# Fitting antibody loops to a mixed charged and nonpolar nuclease surface

This site posed an awkward chemical problem: its exposed leucines, valine and tyrosines lay among lysines, arginines and glutamates, so a binder had to cover nonpolar surface without stranding charges away from water. The target was a Phage-Barnase-EndoU-ColicinE5/D-RelE like nuclease 3 domain-containing protein from candidate bacterial phyla, possibly a single domain of it, and the binder was an antibody Fv. Nothing was measured here, and every structure and outcome came from computational prediction.

Target: MVLTMDVQIDIKEVTIEFNEEKNLLLKETRKISFDEIIEAIDKNQILDDIEHRDKKRYLQQKILVVRVKNYVYAILYVRDKKRGVIFLKTIYPSRVLTKKYIK

Starting design: VH: EVQLVQSGAEVKKPGESLKISCKGSGYTSTGLPVGWVRQMPGKGLEWMGIIFPGVSIIRYSPSFQGQVTISADKSITTAYLQWSSLKASDTAMYYCARIDYESPSDYKLLWGQGTLVTVSS VL: DIVMTQTPLSSPVTLGQPASISCRSSQSLPPIIAILILSWLQQRPGQPPRLLIYEASFRASGVPDRFSGSGAGTDFTLKISRVEAEDVGVYYCMQSPDFLWTFGGGTKVEIK

In silico complex, binder last:
């Protein structure tokens, strides 16, 4: 199996892509998957969408803040405007963000 | 309770092969990732690479790609670091380490006790 | 490549006095992500490293209150409010984006 293939999923009016090898690594190391994040997005569990404000070479990267059950995750993503897709790069569980958004 | 126990110190000559081990104990986690870190005498920590046994994926630091082989045996919860031909510059302390998220509030970073490898003629 | 620059390289400190260690990341990640993946390690002489601080400011289990971490943007600080003899050792900042581990060069804390 080639684990570097990208996966596309259509949710509402948005096409979301992610790398399946990264997805497998997230499941093993952080106990969370892009599939779970996409399900949470579909259930309107997006808490914030943060644009990086640094004027350097990472201006294109954005962060979705998403709740899954009782925990909050930061999802690093980029928008591919030419293809009309959102590419999810990785997921970070966060104690800082959980405290900020869930009381 | 997971512990990481490494194989004992090694004294080798240049050109010899070597395989050192890192065994997880305290139960279960046959698929947990294991990273390897080098510390040359009097120097800092250098990441060498990591293995994800549950999905059979290995990632190396560019500095160590092609220089060492990382492997694992899930049946005995053991990861390995291997050289086909040691150099004197491989003299260092080698640590295995594991990051384990049980939950976002229960972050753990576990380290083995280290394996001293001495390569001298 | 992410480069993590620690200062100072050596911090000789009188017992009971504070110590402050800085870490700057050259990363291309958003500042909030940089905080989430930033850890501090302590390595006492002859011992393996141990986790001291994670997510820039949370103390790991069993770490005394005299250790505190903070960060803004790409600059992070570890403080020891009152240095004790057991605090002698080398301190490393670490970031682990995308399952890659990057260590700072280390700061040696020693008693003068």
């Amino acid at each position: 199996m080639v684990l570097t293939m990208d996966v596309q999923i259509d949710i509402k009016e948005v096409t979301i892509e992610f790398n399946e090898e990264k997805n497998l690594l997230l499941k093993e190391t952080r106990k969370i998957s892009f599939d779970e994040i996409i399900e949470a997005i579909d259930k309107n569990q997006i808490l914030d969408d943060i644009e990086h404000r640094d004027k350097k070479r990472y201006l294109q990267q954005k962060i979705l803040v998403v709740r899954v059950k009782n925990y909050v995750y930061a999802i690093l993503y980029v928008r591919d405007k030419k293809r009309g897709v959102i590419f999810l790069k990785t997921i970070y569980p966060s104690r800082v963000l959980t405290k900020k958004y869930i009381k | 309770e997971v512990q990481l126990v490494q194989s004992g110190a090694e004294v080798k000559k240049p050109g010899e092969s070597l395989k050192i081990s890192c065994k997880g104990s305290g139960y279960t986690s046959t698929g947990l990732p294991v990273g390897w870190v080098r510390q040359m005498p009097g120097k800092g920590l250098e990441w060498m690479g990591i293995i994800f046994p549950g999905v059979s994926i290995i990632r190396y630091s560019p500095s160590f790609q092609g220089q060492v082989t990382i492997s694992a045996d899930k049946s005995i919860t053991t990861a390995y670091l291997q050289w086909s031909s040691l150099k004197a510059s491989d003299t260092a302390m080698y640590y295995c380490a594991r990051i384990d998220y049980e939950s976002p509030s229960d972050y753990k970073l576990l380290w083995g006790q280290g394996t001293l490898v001495t390569v001298s003629s | 490549d992410i480069v993590m620059t620690q200062t100072p390289l050596s911090s000789p400190v009188t017992l009971g006095q504070p110590a402050s260690i800085s870490c700057r990341s050259s990363q291309s990640l958003p500042p909030i992500i940089a905080i989430l993946i930033l850890s501090w390690l302590q390595q006492r002489p002859g011992q393996p490293p141990r986790l001291l601080i994670y997510e820039a400011s949370f103390r790991a289990s069993g770490v005394p209150d005299r250790f505190s971490g903070s960060g803004a943007g790409t600059d992070f600080t570890l403080k020891i409010s009152r240095v004790e003899a057991e605090d002698v050792g080398v301190y490393y900042c670490m970031q682990s984006p995308d399952f890659l581990w990057t260590f700072g060069g280390g700061t040696k804390v020693e008693i003068k």

Numbering runs sequentially along each chain, without an antibody scheme. Binder residues are marked heavy or light, and unmarked residues are the target's. Each candidate was compared with the working design, meaning the best one up to that point.

## Heavy CDR2 and the CDR3 loops

The first candidate changed heavy arginine 59 to lysine, at a CDR2 position that formed a salt bridge with Glu21. Predicted affinity held steady, and the mutation was not kept. The shorter lysine only grazed Glu21 and Leu25, suggesting that the bridge itself contributed little.

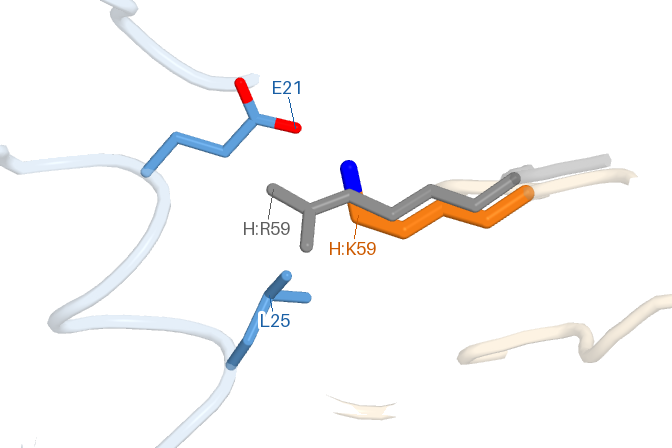
Heavy arginine 59 to lysine near Glu21 and Leu25, with the old side chain gray, the new one orange and target residues blue. In every panel, a dashed line is a polar contact in that particular model; the text follows the consensus of the predictions, so the two can differ.

Next came heavy phenylalanine 52 to arginine, heavy isoleucine 57 to valine and heavy proline 104 to serine. The phenylalanine had rested on Leu25 and Thr29, the isoleucine on Glu21 and Leu25, and the proline on Tyr71, to which its backbone hydrogen-bonded. This candidate ranked far worse. It could not be placed reliably on the target, so the loss of nonpolar packing was only a plausible cause.

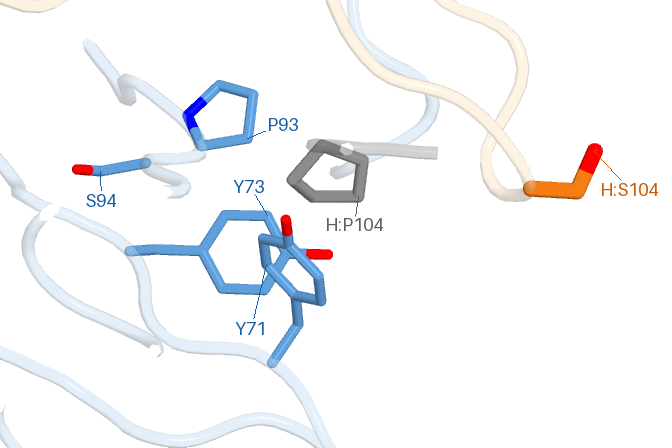
Heavy proline 104 to serine, overlaid on the earlier design's pose, with Tyr71, Tyr73, Pro93 and Ser94.

Light serine 96 to aspartate altered a CDR3 residue that just reached Arg30. Predicted affinity rose, and this became the working design. The aspartate also only brushed Arg30, so direct contacts did not explain the gain.

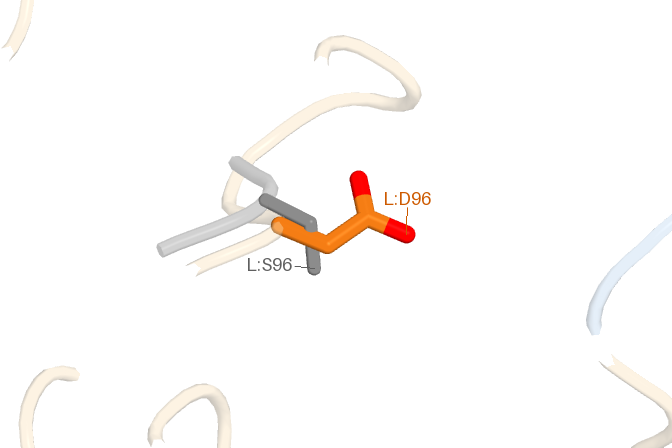
Light serine 96 to aspartate, with no target residue close enough to draw.

Heavy tyrosine 101 to phenylalanine removed the hydroxyl from a CDR3 ring lying against Thr29 and Arg30. The ranking hardly moved, and tyrosine stayed. Phenylalanine kept both contacts and added Lys31, implying that the hydroxyl was dispensable.

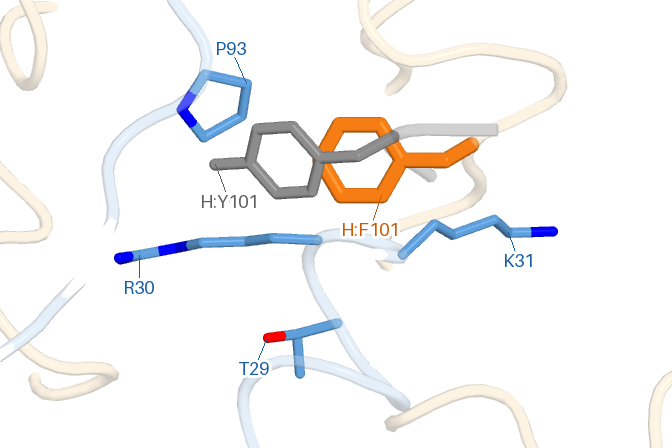
Heavy tyrosine 101 to phenylalanine beside Thr29, Arg30, Lys31 and Pro93.

Heavy tyrosine 101 to leucine was then paired with heavy glutamate 102 to proline. The tyrosine still lay on Thr29 and Arg30, while the glutamate had no stable partner. The pair ranked better and was carried forward. Leucine touched Arg30 and proline stayed off the target. Proline may have stiffened the loop, although neither mutation was tested alone.

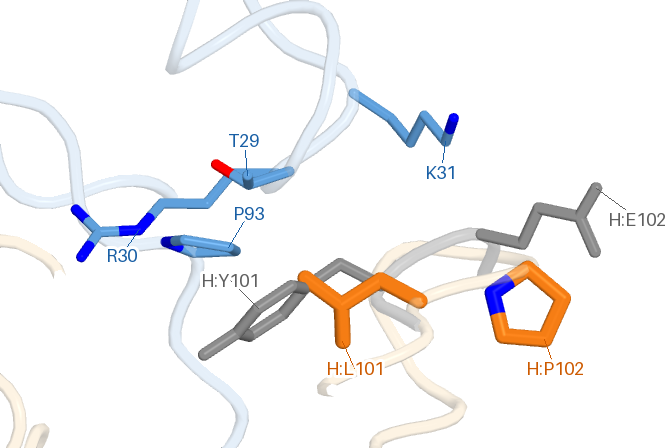
Heavy tyrosine 101 to leucine and heavy glutamate 102 to proline, with Thr29, Arg30, Lys31 and Pro93.

## Around the Glu21 to Arg30 helix

Heavy glycine 31 to glutamate, in CDR1, came with heavy arginine 59 to serine. The glycine had skimmed Glu28, and the arginine had paired with Glu21. Predicted affinity fell sharply. Serine made no lasting contact, and the new glutamate sat at the edge of Glu28. Adding an acid and removing a base probably suited this acidic face poorly, though light-chain contacts also shifted.

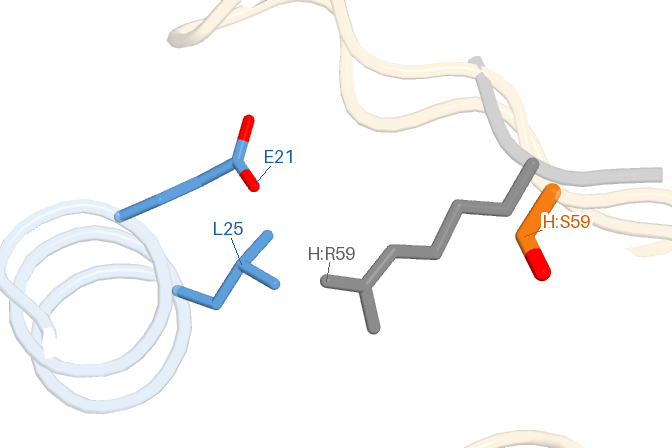
Heavy arginine 59 to serine near Glu21 and Leu25.

Another candidate combined heavy glycine 31 to arginine, light proline 30 to tryptophan and light phenylalanine 99 to glutamine. The glycine bordered Glu28, the CDR1 proline touched Tyr58, Ile63 and Leu76, and the CDR3 phenylalanine covered Leu25, Thr29 and Arg30. The combination ranked worse, even though arginine bridged to Glu28 and tryptophan spread across a patch including Ile50, His52 and Ile63. Glutamine made only faint contact, heavy Arg59 lost Glu21, and light Pro31 left His52 and Tyr58. Those losses may have outweighed the additions.

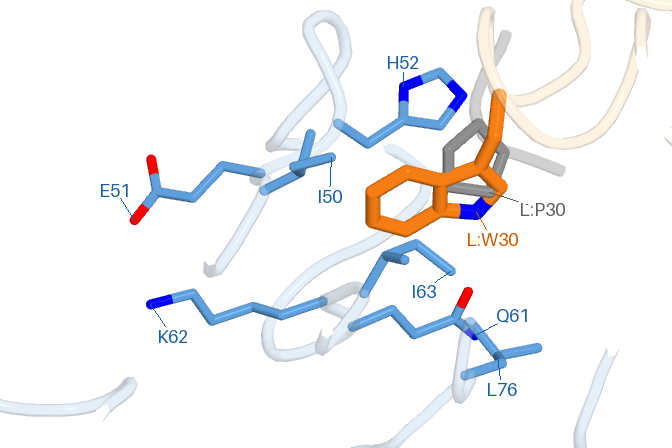
Light proline 30 to tryptophan among Ile50, His52, Gln61, Ile63 and Leu76.

Heavy isoleucine 57 to leucine and light phenylalanine 99 to threonine followed. The isoleucine had leaned on Glu21, and the ring on Leu25, Thr29 and Arg30. Predicted affinity fell. Leucine only grazed Leu25, threonine had no steady contact, and heavy Arg59 lost its bridge. A new bridge from light Asp98 to Arg30 apparently could not make up for the thinner packing.

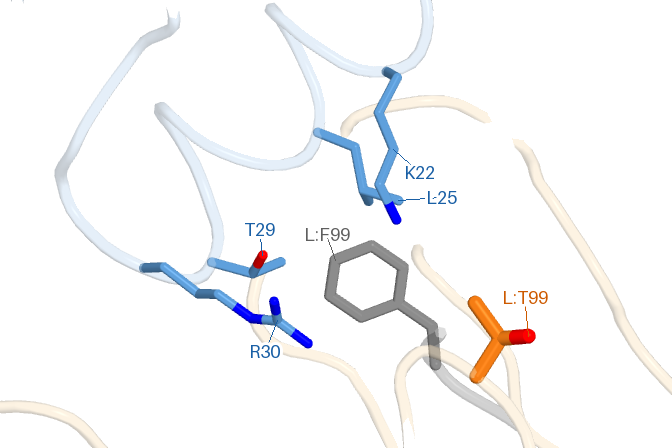
Light phenylalanine 99 to threonine with Lys22, Leu25, Thr29 and Arg30.

## Heavy CDR3 and the light-chain flank

Heavy serine 105 to arginine changed a residue resting on Tyr71. It ranked about level and was set aside. Arginine touched the same tyrosine, and its charge seemed to find no partner.

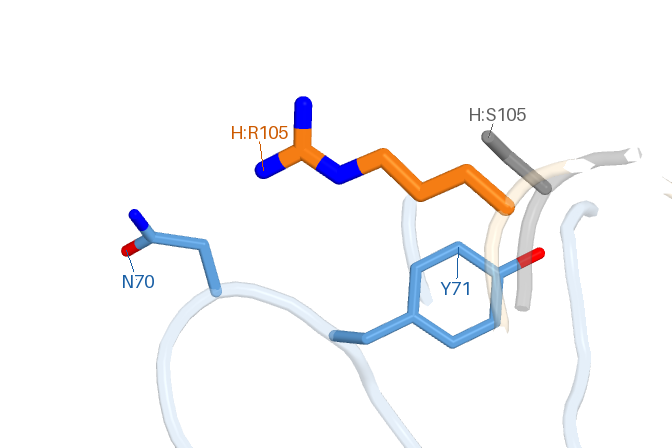
Heavy serine 105 to arginine beside Asn70 and Tyr71.

Light proline 31 to lysine was tried with light tyrosine 54 to arginine. The proline had contacted His52 and Tyr58, and the framework tyrosine both lay against Arg95 and hydrogen-bonded to it. The result was a large fall in predicted affinity. Lysine made no stable contact, while arginine put a positive charge beside Arg95. Lost packing and repulsion probably both contributed.

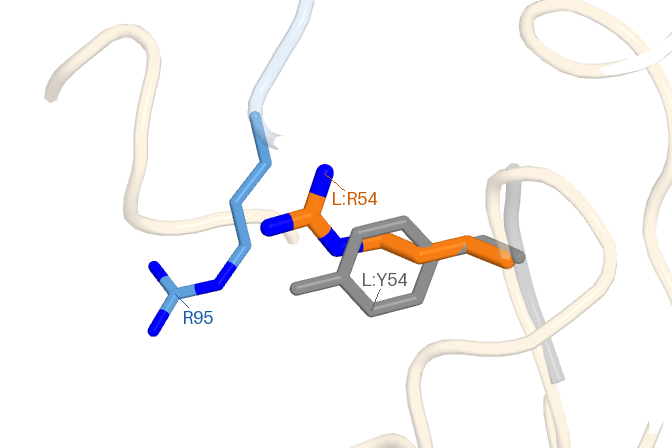
Light tyrosine 54 to arginine next to Arg95.

Heavy leucine 101 to tyrosine, heavy leucine 109 to serine and light aspartate 96 to asparagine came together. Beforehand, heavy Leu101 touched Arg30, heavy Leu109 had no steady partner, and light Asp96 skirted Arg30 and Tyr92. The ranking was essentially unchanged, so the working design stood. Tyrosine reached Arg30 and Pro93, serine stayed clear, and asparagine brushed Arg30. The aspartate's charge may have been unnecessary, or opposing effects may have cancelled.

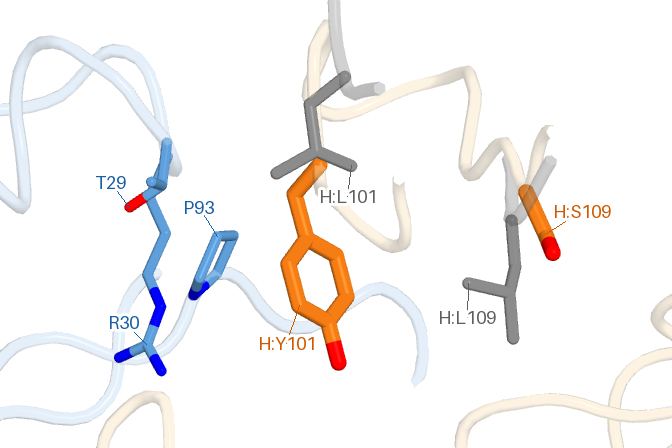
Heavy leucine 101 to tyrosine and heavy leucine 109 to serine, with Thr29, Arg30 and Pro93.

Heavy proline 33 to tyrosine and light isoleucine 32 to methionine changed both CDR1 loops, at residues touching Thr29 and Ile63 respectively. Predicted affinity rose, and both mutations entered the working design. Tyrosine kept Thr29, methionine spanned Ile50, Ile63 and Leu97, and light Ser28 gained a backbone hydrogen bond to Gln61. Fuller nonpolar coverage was a possible reason, but the credit could not be divided.

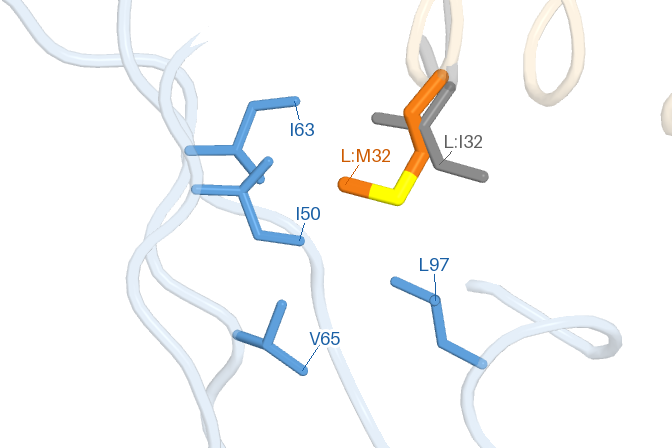
Light isoleucine 32 to methionine among Ile50, Ile63, Val65 and Leu97.

## Tyr71 and the Tyr92 to Lys99 segment

The next candidate carried heavy leucine 101 to tyrosine, heavy tyrosine 107 to arginine and light methionine 32 to isoleucine. The leucine now only skimmed Thr29, Arg30, Lys31 and Pro93, heavy Tyr107 had no stable contact, and the methionine lay on Ile50, Ile63 and Leu97. It ranked better and was adopted. Heavy Arg107 hydrogen-bonded to the Pro93 backbone, heavy Tyr101 settled on Thr29, Arg30 and Pro93, and light Ile32 kept only Leu97. Heavy Pro104 also gained Tyr73 and heavy Ser105 gained Arg95, so a better-seated heavy CDR3 plausibly outweighed the reduced light CDR1 contact.

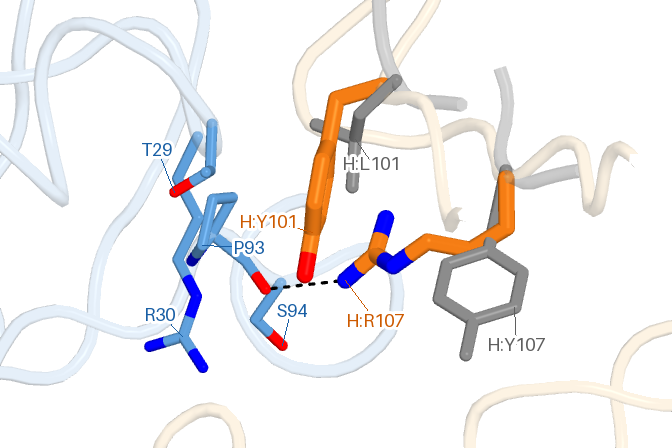
Heavy leucine 101 to tyrosine and heavy tyrosine 107 to arginine, with Thr29, Arg30, Pro93 and Ser94.

Heavy tyrosine 33 to histidine was combined with heavy proline 104 to threonine and heavy aspartate 106 to arginine. The tyrosine had covered Glu28 and Thr29, the proline had met Tyr71 and Tyr73, and the aspartate had just reached Arg95. Predicted affinity fell. Histidine held only Thr29, threonine lost both aromatic partners, and arginine brought like charge near Arg95. Any of these could have been responsible.

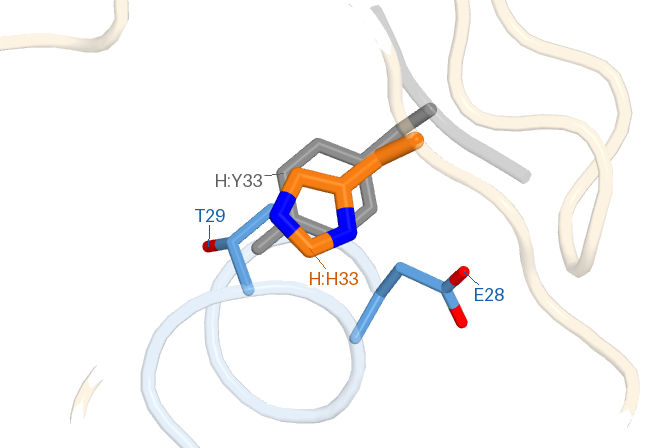
Heavy tyrosine 33 to histidine beside Glu28 and Thr29.

Heavy phenylalanine 52 to isoleucine, heavy serine 105 to threonine and light phenylalanine 99 to aspartate made up another candidate. Both rings had rested on Leu25 and Thr29, and the serine on Tyr71 and Arg95. It roughly tied with the working design and was not retained. Isoleucine added Glu28, threonine added Thr98, and aspartate bridged to Lys22 and Arg30 while still touching Leu25. Charge pairing may have compensated for the missing ring.

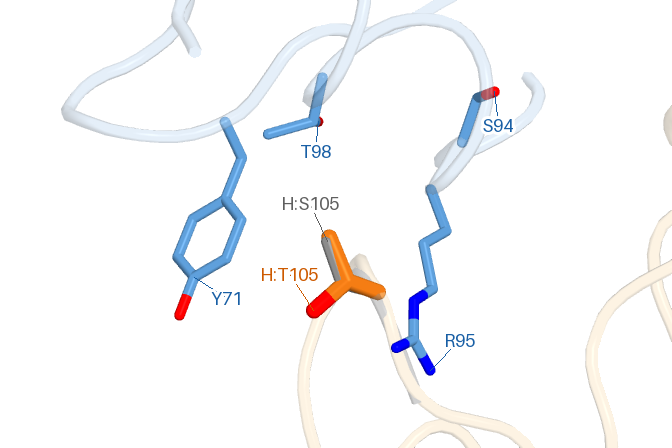
Heavy serine 105 to threonine with Tyr71, Ser94, Arg95 and Thr98.

Light isoleucine 37 to phenylalanine came with light tyrosine 54 to glutamate. The CDR1 isoleucine had touched Tyr92, and the tyrosine had held Arg95 through packing and a hydrogen bond. The pair ranked far worse. Glutamate did form a salt bridge with Arg95, and phenylalanine reached Arg30 and Tyr92. However, heavy CDR3 traded contacts with Tyr73, Arg95 and the Pro93 backbone for hydrogen bonds to Tyr71 and Tyr92. The added bulk, the missing tyrosine or both may have unsettled that loop.

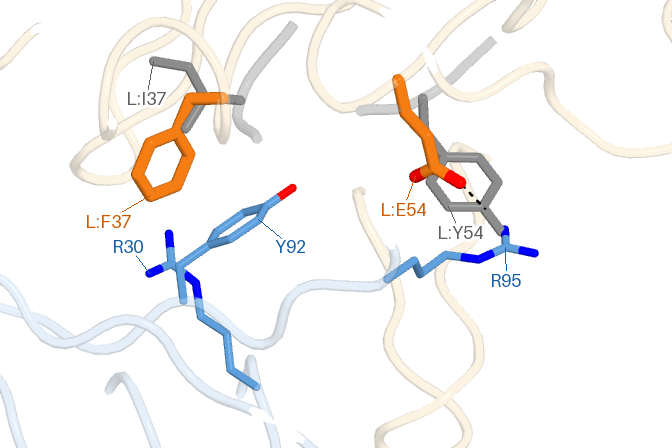
Light isoleucine 37 to phenylalanine and light tyrosine 54 to glutamate, with Arg30, Tyr92 and Arg95.

## The whole interface

The best design was the one that introduced heavy Arg107, and it ranked far better than the start, with a confidently predicted interface. Its net mutations were heavy proline 33 to tyrosine, heavy glutamate 102 to proline, heavy tyrosine 107 to arginine and light serine 96 to aspartate.

Final design: VH: EVQLVQSGAEVKKPGESLKISCKGSGYTSTGLYVGWVRQMPGKGLEWMGIIFPGVSIIRYSPSFQGQVTISADKSITTAYLQWSSLKASDTAMYYCARIDYPSPSDRKLLWGQGTLVTVSS VL: DIVMTQTPLSSPVTLGQPASISCRSSQSLPPIIAILILSWLQQRPGQPPRLLIYEASFRASGVPDRFSGSGAGTDFTLKISRVEAEDVGVYYCMQDPDFLWTFGGGTKVEIK

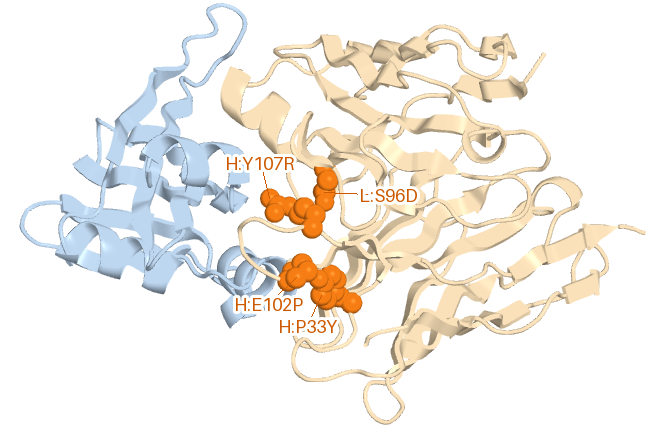
The final complex, with the target pale blue, the binder pale orange and side chains that differ from the start as orange spheres.

The predictions favored nonpolar cover over Leu24, Leu25 and Thr29, supplied by heavy Tyr33, heavy Phe52, heavy Val55, heavy Ile57 and light Phe99, with light Asp98 pairing with Lys22. They also favored a heavy CDR3 with proline at 102, a ring or leucine at 101 against Arg30, proline at 104 against Tyr71 and Tyr73, and arginine at 107 donating a hydrogen bond to the Pro93 backbone.

On the light chain, the preferred arrangement put prolines and aliphatic CDR1 residues against His52, Ile63, Tyr92 and Leu97. Light Tyr54 and light Phe58 lay against Arg95, while light Glu55 accepted hydrogen bonds from Ser94 and the adjacent backbone, though only the tyrosine was varied.

The predictions disfavored like charges beside Glu28 or Arg95, neutral polar replacements for light Phe99 or heavy Pro104, and charged replacements for light Tyr54, even one that made a salt bridge. Each of those warnings came from combined mutations, so each remained an inference about the individual position.